# Side-chain replacements in an antibody Fv against a phage tail tube assembly chaperone

The target is the phage tail tube assembly chaperone from Oenococcus oeni: MKILVKEFQEKPFEVPSSNRNVKKSLKIQISMNEADDIKDKSPLEIFKIRESNLDEMKIFIVETLRLNPKQIEKYDDLDVYSQIPSIAGHISGRLLGVPEDVFQKSVEEADKAKK

The starting Fv, numbered sequentially along each chain: VH: EVQLVQSGAEVKKPGESLKISCKGSGYGAQYYPTGWVRQMPGKGLEWMGYILRLLNLIRYSEKFKVQVTISADKSISTAYLQWSSLKASDTAMYYCARIAKEHGRFSFFDVWGQGTLVTVSS VL: DIVMTQTPLSLSVTPGQPASISCRSSQSVLAIFGTERLHWYLQKPGQSPQLLIYEASNQFSGVPDRFSGSGSGTDFTLKISRVEAEDVGVYYCMQTLSRPWTFGQGTKVEIK

Computed backbone of the complex, before any changes:
Amino acid sequence: MKILVKEFQEKPFEVPSSNRNVKKSLKIQISMNEADDIKDKSPLEIFKIRESNLDEMKIFIVETLRLNPKQIEKYDDLDVYSQIPSIAGHISGRLLGVPEDVFQKSVEEADKAKK
Amino acid sequence: EVQLVQSGAEVKKPGESLKISCKGSGYGAQYYPTGWVRQMPGKGLEWMGYILRLLNLIRYSEKFKVQVTISADKSISTAYLQWSSLKASDTAMYYCARIAKEHGRFSFFDVWGQGTLVTVSS
Amino acid sequence: DIVMTQTPLSLSVTPGQPASISCRSSQSVLAIFGTERLHWYLQKPGQSPQLLIYEASNQFSGVPDRFSGSGSGTDFTLKISRVEAEDVGVYYCMQTLSRPWTFGQGTKVEIK
């Protein structure tokens, strides 16, 4: 399928809807949404969870899009609080069958909230 | 337009079963979690749990895990909350709400249903 | 469980005057990626709750500019710069960092 991630290039990425990519998409969605449950964890444990989630998102994005070294340099300059999680959510959502127009409407709603 | 429409008010007796519904429209309801919130008469809000059909994922507040069942209809954008045996203490207003996604993560309730009043009395 | 404590529990305000509501969590609600999982809702009489502020300081779409949120870690504040009659109701803070997700006790705001 074609997925546009303008942070890395102007043309859409060609991403196979393979069993491998769909399973990776399930894992990253679960990881991103379950990582918030940090009740009663020590500061060190929270730091390790944060590092693991950052590493998991990077691996997912780099491998699924097959980023080249120049694009990986762009990745390292992206905002970890907004841009990286949004890219991971976009790619994985598309691979799990979320249509692009639902994603674009969600982005429009968030932009309206910011004004 | 994003909407959540709940089933009508219910008057029940202790020991009866009940299933109330929450139908989402105007958005990809299968792609966003639907949460359930209880408000006992004159009291505050209590989170009960949510269902995310995209991942076939159900999460409960431990307080409610054995008291209710959260489910969804696979063919339409409807979530359900059900009791196998109602108690008088189940008398409350029940809300459903869409859990919004921010930066790729589900974070907060942005759209609420109108509520379903459940009254359980002998 | 993360306990959310609101102060005051009741507030009577002259129209046009400012109002401030405090919410304190029993532990930090800062997510692993630096977002505060703290939200503010208003429940007007006879209505469903409605979102005002998400992630501590972000104003939800369609919410009047007189509503603002601030704070971090464990201490959060909702401010209404000029209270209007339509602002009457019960205000709740809510955390969504850790399950069970929990609400504050509510702050009832009335017009004097």

All structures and effects on binding described here come from computer prediction, not from laboratory measurement.

## Trial 1: light Ile32 to Thr

Light Ile32, in CDR-L1, rests against target Ala35 and Arg50. Replacing it with Thr is predicted to be neutral, so the starting design remains the parent sequence. Thr hydrogen-bonds to target Asp36 and Arg50, and the pose shifts. The polar contacts may offset the lost packing.

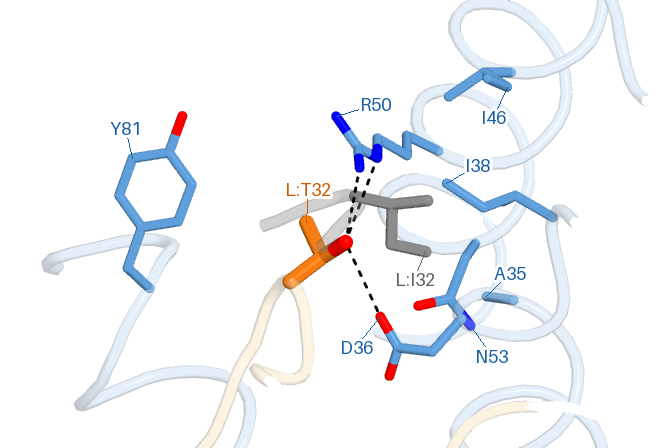
Light Ile32 to Thr near target Asp36 and Arg50, with the old side chain gray, the new one orange and target residues blue. These views use one predicted model apiece and draw its polar contacts as dashes; some don't hold up in repeat predictions, and the text doesn't count them.

## Trial 2: light Pro100 to Leu

Light Pro100 in CDR-L3 only grazes target Lys39. With Leu here, the design ranks lower and is dropped. No reliable pose emerges, but proline restricts the backbone and may be holding this loop in shape.

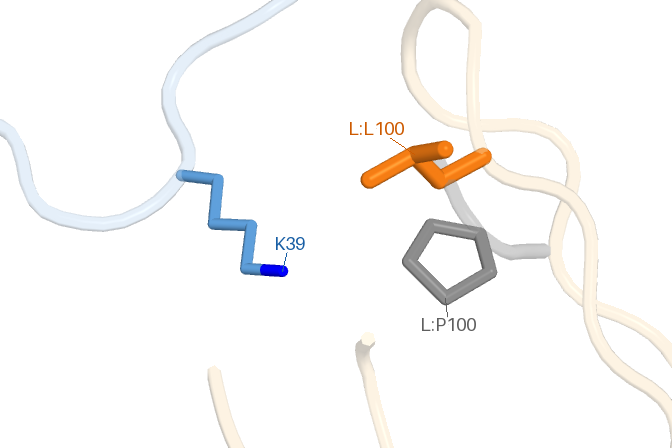
Light Pro100 to Leu beside target Lys39.

## Trial 3: heavy His103 to Gly and Phe106 to Leu

In CDR-H3, heavy His103 contacts target Ser82, while heavy Phe106 meets target Asn33 through packing and a backbone hydrogen bond. The Gly and Leu pair ranks about level with the parent sequence and is not kept. Leu retains the backbone bond, Gly makes little contact, and heavy Tyr27 gains target Asp101 and Val102, perhaps in compensation.

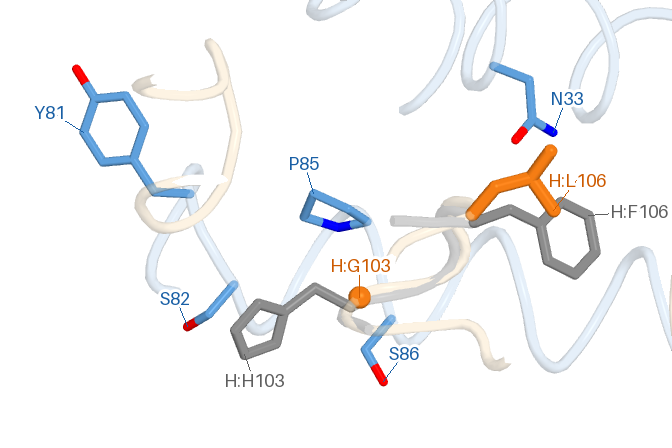
Heavy His103 to Gly and Phe106 to Leu, with target Asn33 and Ser82.

## Trial 4: heavy Arg59 to Lys, heavy Phe106 to Trp, light Leu97 to Tyr

Heavy Arg59 in CDR-H2 forms a salt bridge with target Glu34, heavy Phe106 contacts target Asn33, and light Leu97 in CDR-L3 lies against target Ile38. Predicted affinity is lower with the three replacements, which are discarded. The two larger rings could crowd the interface, but the pose is uncertain and no single change can be blamed.

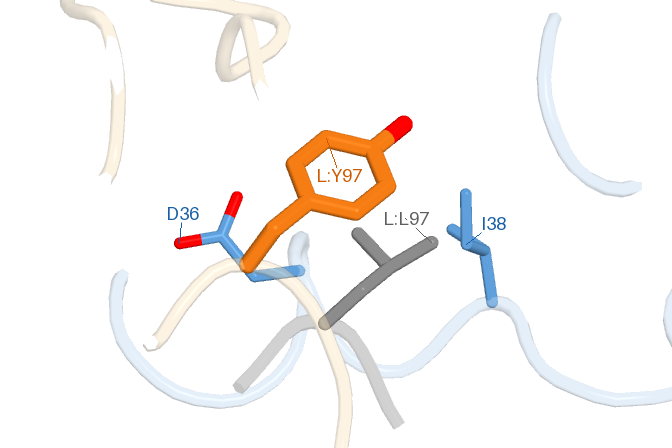
Light Leu97 to Tyr near target Asp36 and Ile38.

## Trial 5: heavy Arg59 to Lys, light Ile32 to Glu

This trial alters heavy Arg59, the partner of target Glu34, and light Ile32, which touches target Ala35 and Arg50. The combination is predicted to be deleterious, and the parent sequence stands. There is no dependable pose; a weakened salt bridge and a partly buried carboxylate are both possible costs.

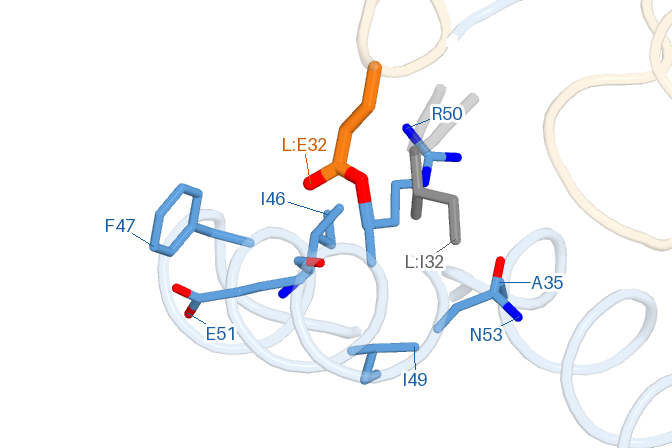
Light Ile32 to Glu among target Ala35, Ile46 and Arg50.

## Trial 6: light Gln59 to Arg

Light Gln59 in CDR-L2 has no consistent target contact. Arg leaves predicted affinity essentially unchanged and is not adopted. It finds no steady partner either, which probably explains the result despite a little extra packing elsewhere.

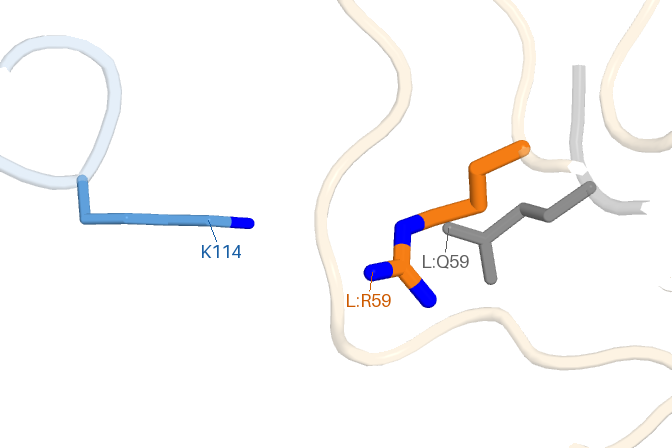
Light Gln59 to Arg, with target Lys114.

## Trial 7: light Ile32 to Glu and Pro100 to Asp

Acidic residues replace light Ile32, which sits on target Ala35 and Arg50, and light Pro100, which brushes target Lys39. The variant ranks lower and is set aside. Its pose is unreliable. Both positions have featured in lower-ranking variants already, so either replacement could be responsible.

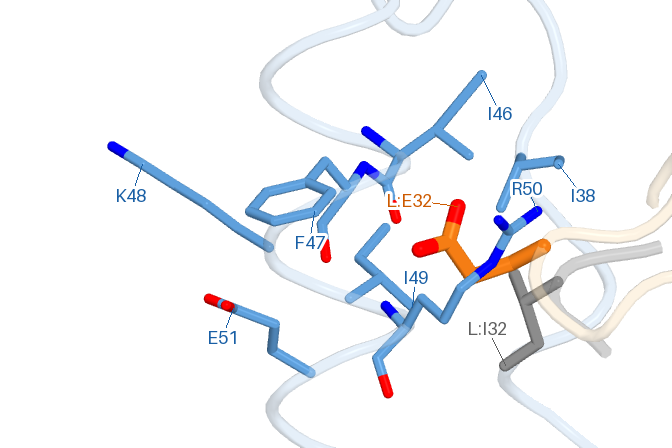
Light Ile32 to Glu, laid onto the parent sequence's pose, near target Ile38, Ile46 and Arg50.

## Trial 8: light Gly34 to Leu

Light Gly34 in CDR-L1 scarcely reaches target Tyr81. Leu is predicted to be beneficial and joins the parent sequence. The new side chain packs against that tyrosine, and the likely gain is burial of an aromatic surface that glycine cannot cover.

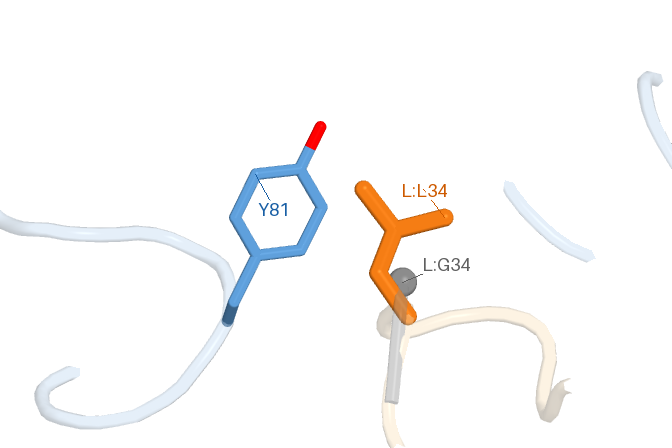
Light Gly34 to Leu beside target Tyr81.

## Trial 9: light Tyr54 to Val

Light Tyr54, a framework residue, leans on target Ala113. The Val variant ranks about the same, so Tyr stays. The short, branched Val has no lasting target contact, suggesting that the ring's packing contributes little.

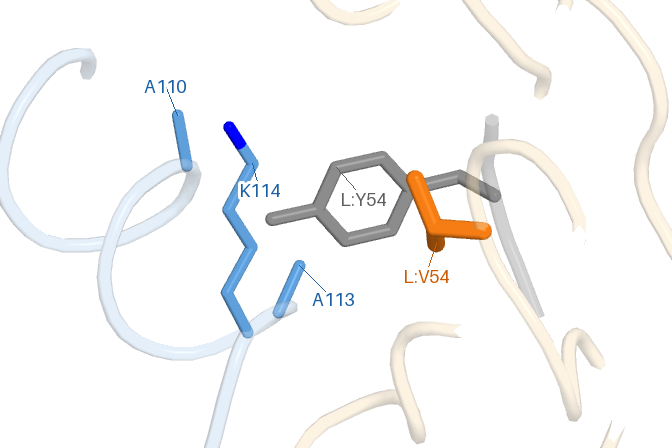
Light Tyr54 to Val, with target Ala113 and Lys114.

## Trial 10: heavy Arg105 to Lys

Heavy Arg105 in CDR-H3 lies along target Met32 and Pro85. Lys is predicted to be neutral and is not carried forward. It only skims these residues and target Asp36 and Asn53, while light Ile32 gains a backbone hydrogen bond to target Arg50. A long, positive side chain may be sufficient here.

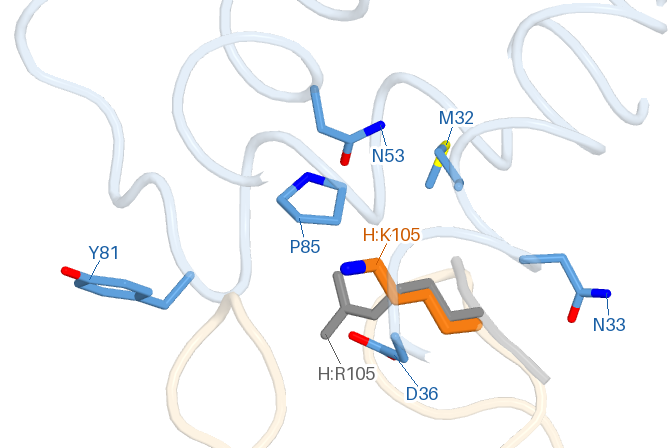
Heavy Arg105 to Lys among target Met32, Asp36 and Pro85.

## Trial 11: heavy Phe106 to Gln, light Arg99 to Lys

Heavy Phe106 contacts target Asn33, and light Arg99 in CDR-L3 forms salt bridges with target Glu34 and Asp37. With Gln and Lys in their places, the design ranks higher and becomes the parent sequence.

Gln packs against target Asn33 and hydrogen-bonds to it, whereas Lys gives up both bridges. New packing appears elsewhere, including heavy Leu54 on target Gln29. Pairing two amides may help, but the trial does not separate the replacements.

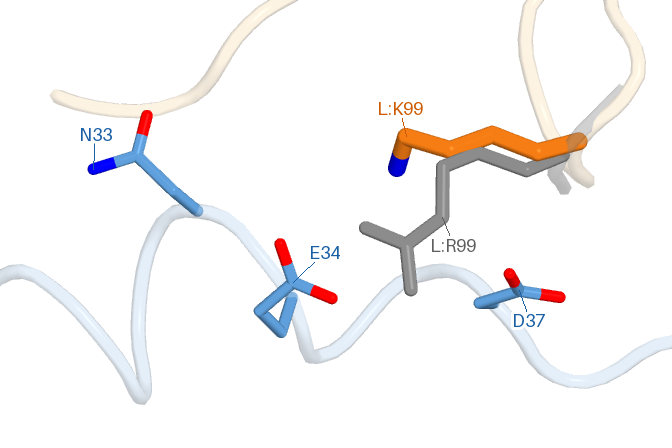
Light Arg99 to Lys near target Glu34 and Asp37.

## Trial 12: heavy Gln106 to Leu, light Arg37 to Lys, light Lys99 to Arg

Heavy Gln106 hydrogen-bonds to target Asn33, light Arg37 in CDR-L1 pairs with target Asp36, and light Lys99 sits loosely by target Glu34 and Asp37. Predicted affinity is higher after the three replacements, and all are kept.

Light Arg99 regains both salt bridges, and heavy Tyr27 engages target Asp101 and Val102. Heavy Leu106 and light Lys37 make only faint contact. Arginine's broad guanidinium group plausibly suits the two acids, though the credit belongs to the whole set.

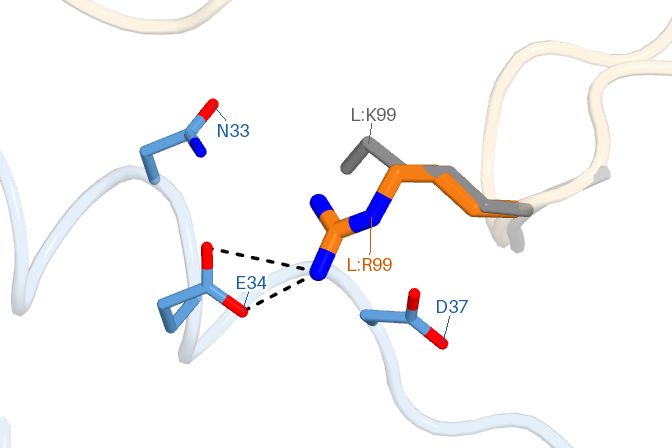
Light Lys99 to Arg near target Glu34 and Asp37.

## Trial 13: heavy Arg105 to Thr

Heavy Arg105 now has a salt bridge to target Asp36 and hydrogen bonds to target Asn53 and the Met32 backbone. Thr ranks lower, so Arg is retained. Thr still touches and hydrogen-bonds to target Asp36 but loses the rest. Since Lys was tolerated earlier, reach and positive charge are probably what is missing.

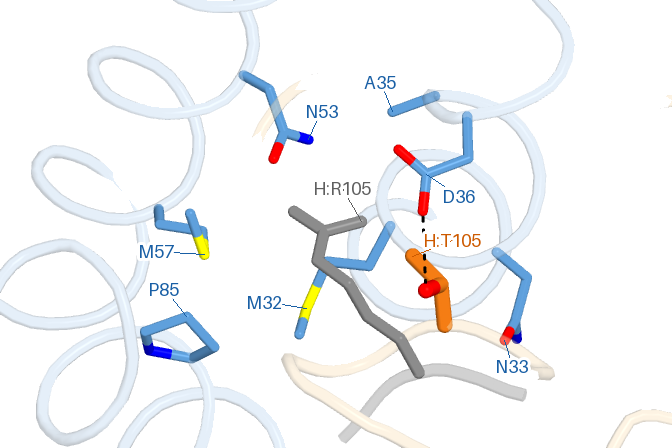
Heavy Arg105 to Thr, with target Met32, Asp36 and Asn53.

## Trial 14: light Lys37 to Tyr

Light Lys37 is in marginal contact with target Asp36. Tyr is predicted to be strongly deleterious and is rejected. It engages that aspartate no better, and heavy Arg105 loses its hold on target Met32. Removing a positive charge beside the acid may be costly, and the ring may also disturb CDR-H3.

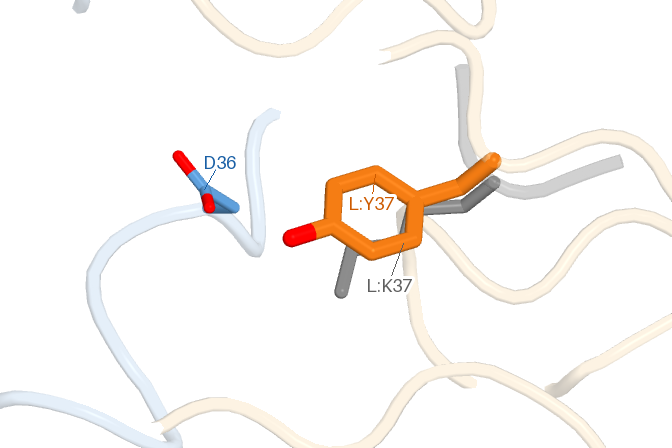
Light Lys37 to Tyr beside target Asp36.

## Trial 15: light Tyr54 to Leu

In the current parent sequence, light Tyr54 only brushes target Ala113 and Lys114. The Leu variant ranks higher and is carried forward.

Leu packs against target Lys114. Heavy Tyr50, Leu52 and Leu57 gain contacts with target Glu34, Asn33 and Ile30 respectively, while CDR-H3 loses some hydrogen bonds. Leu may fit the lysine's aliphatic stem better than the shorter Val or bulkier Tyr, although Val was tried in a different background and the wider rearrangement may also matter.

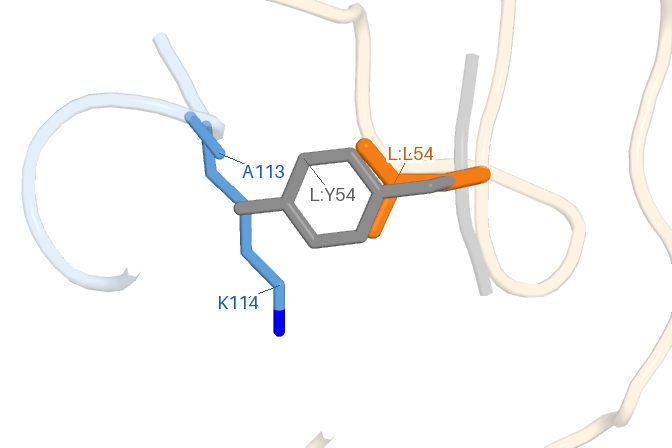
Light Tyr54 to Leu, with target Ala113 and Lys114.

## Trial 16: light Arg99 to Tyr

Light Arg99 bridges target Glu34 and Asp37. With Tyr, predicted affinity is far lower, and the parent sequence is unchanged. The ring rests on target Asp37 and a backbone bond to target Lys39 survives, but both salt bridges vanish. Lys also lacked them in a higher-ranking variant, so the likelier problem is losing the charge altogether or adding a rigid ring.

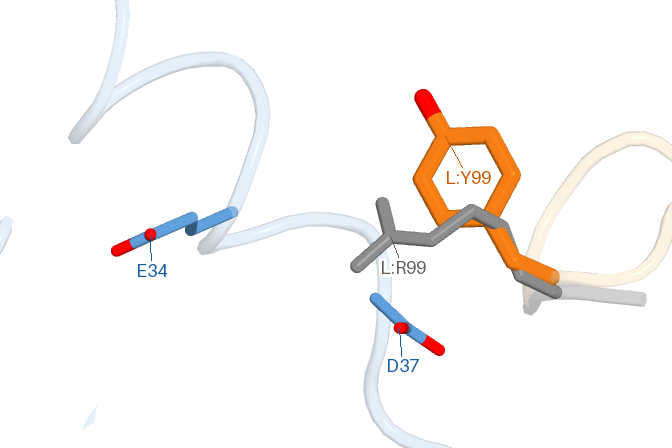
Light Arg99 to Tyr near target Glu34 and Asp37.

## Trial 17: light Ile32 to Leu

Light Ile32 now nestles among target Ala35, Ile38, Arg50 and Asn53. Its isomer Leu ranks lower and is not kept. Leu adds target Ile46 and Ile49 but leaves Asn53, and CDR-H2 loses contacts with target Ile30 and Glu34. The local contacts do not explain the drop; different branching may slightly reseat the Fv.

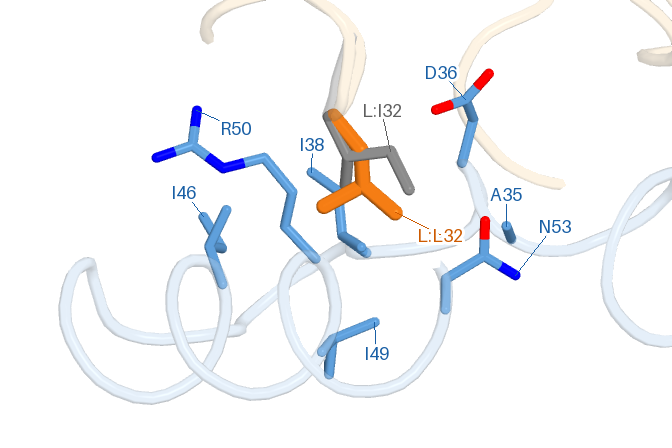
Light Ile32 to Leu among target Ala35, Ile38, Ile46 and Arg50.

## The final design and what the target wants

The best design comes from trial 15 and ranks far higher than the start. It carries heavy Phe106 to Leu and light Gly34 to Leu, Arg37 to Lys and Tyr54 to Leu, and its interface is modelled with confidence.

Its sequence: VH: EVQLVQSGAEVKKPGESLKISCKGSGYGAQYYPTGWVRQMPGKGLEWMGYILRLLNLIRYSEKFKVQVTISADKSISTAYLQWSSLKASDTAMYYCARIAKEHGRLSFFDVWGQGTLVTVSS VL: DIVMTQTPLSLSVTPGQPASISCRSSQSVLAIFLTEKLHWYLQKPGQSPQLLILEASNQFSGVPDRFSGSGSGTDFTLKISRVEAEDVGVYYCMQTLSRPWTFGQGTKVEIK

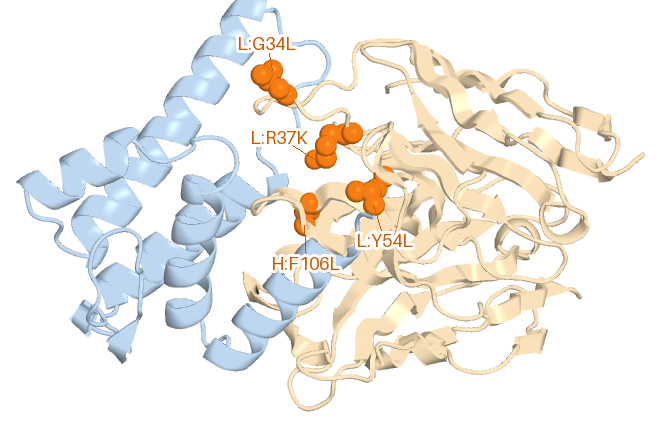
The final complex, with the target pale blue, the binder pale orange and side chains that differ from the start as orange spheres.

The predictions favor long, positive side chains facing the target's acidic stretch: light Arg99 at target Glu34 and Asp37, and Arg or Lys at heavy 105 and light 37 around target Asp36. Heavy Arg59 also bridges target Glu34, though it is never varied alone.

Around these charges, they favor hydrophobic residues of the proper shape: Ile at light 32, where Thr is also tolerated, and Leu at light 34 and 54, toward target Tyr81 and Lys114. Light Phe33 and heavy Tyr27 and Tyr31 supply aromatic packing in the model but are never replaced. Heavy 106, beside target Asn33, appears permissive, accommodating Phe, Gln or Leu.

The predictions argue most strongly against Tyr at light 37 or 99. They also disfavor Thr at heavy 105, Leu at light 32 or in place of light Pro100, and the combinations that put Glu at light 32.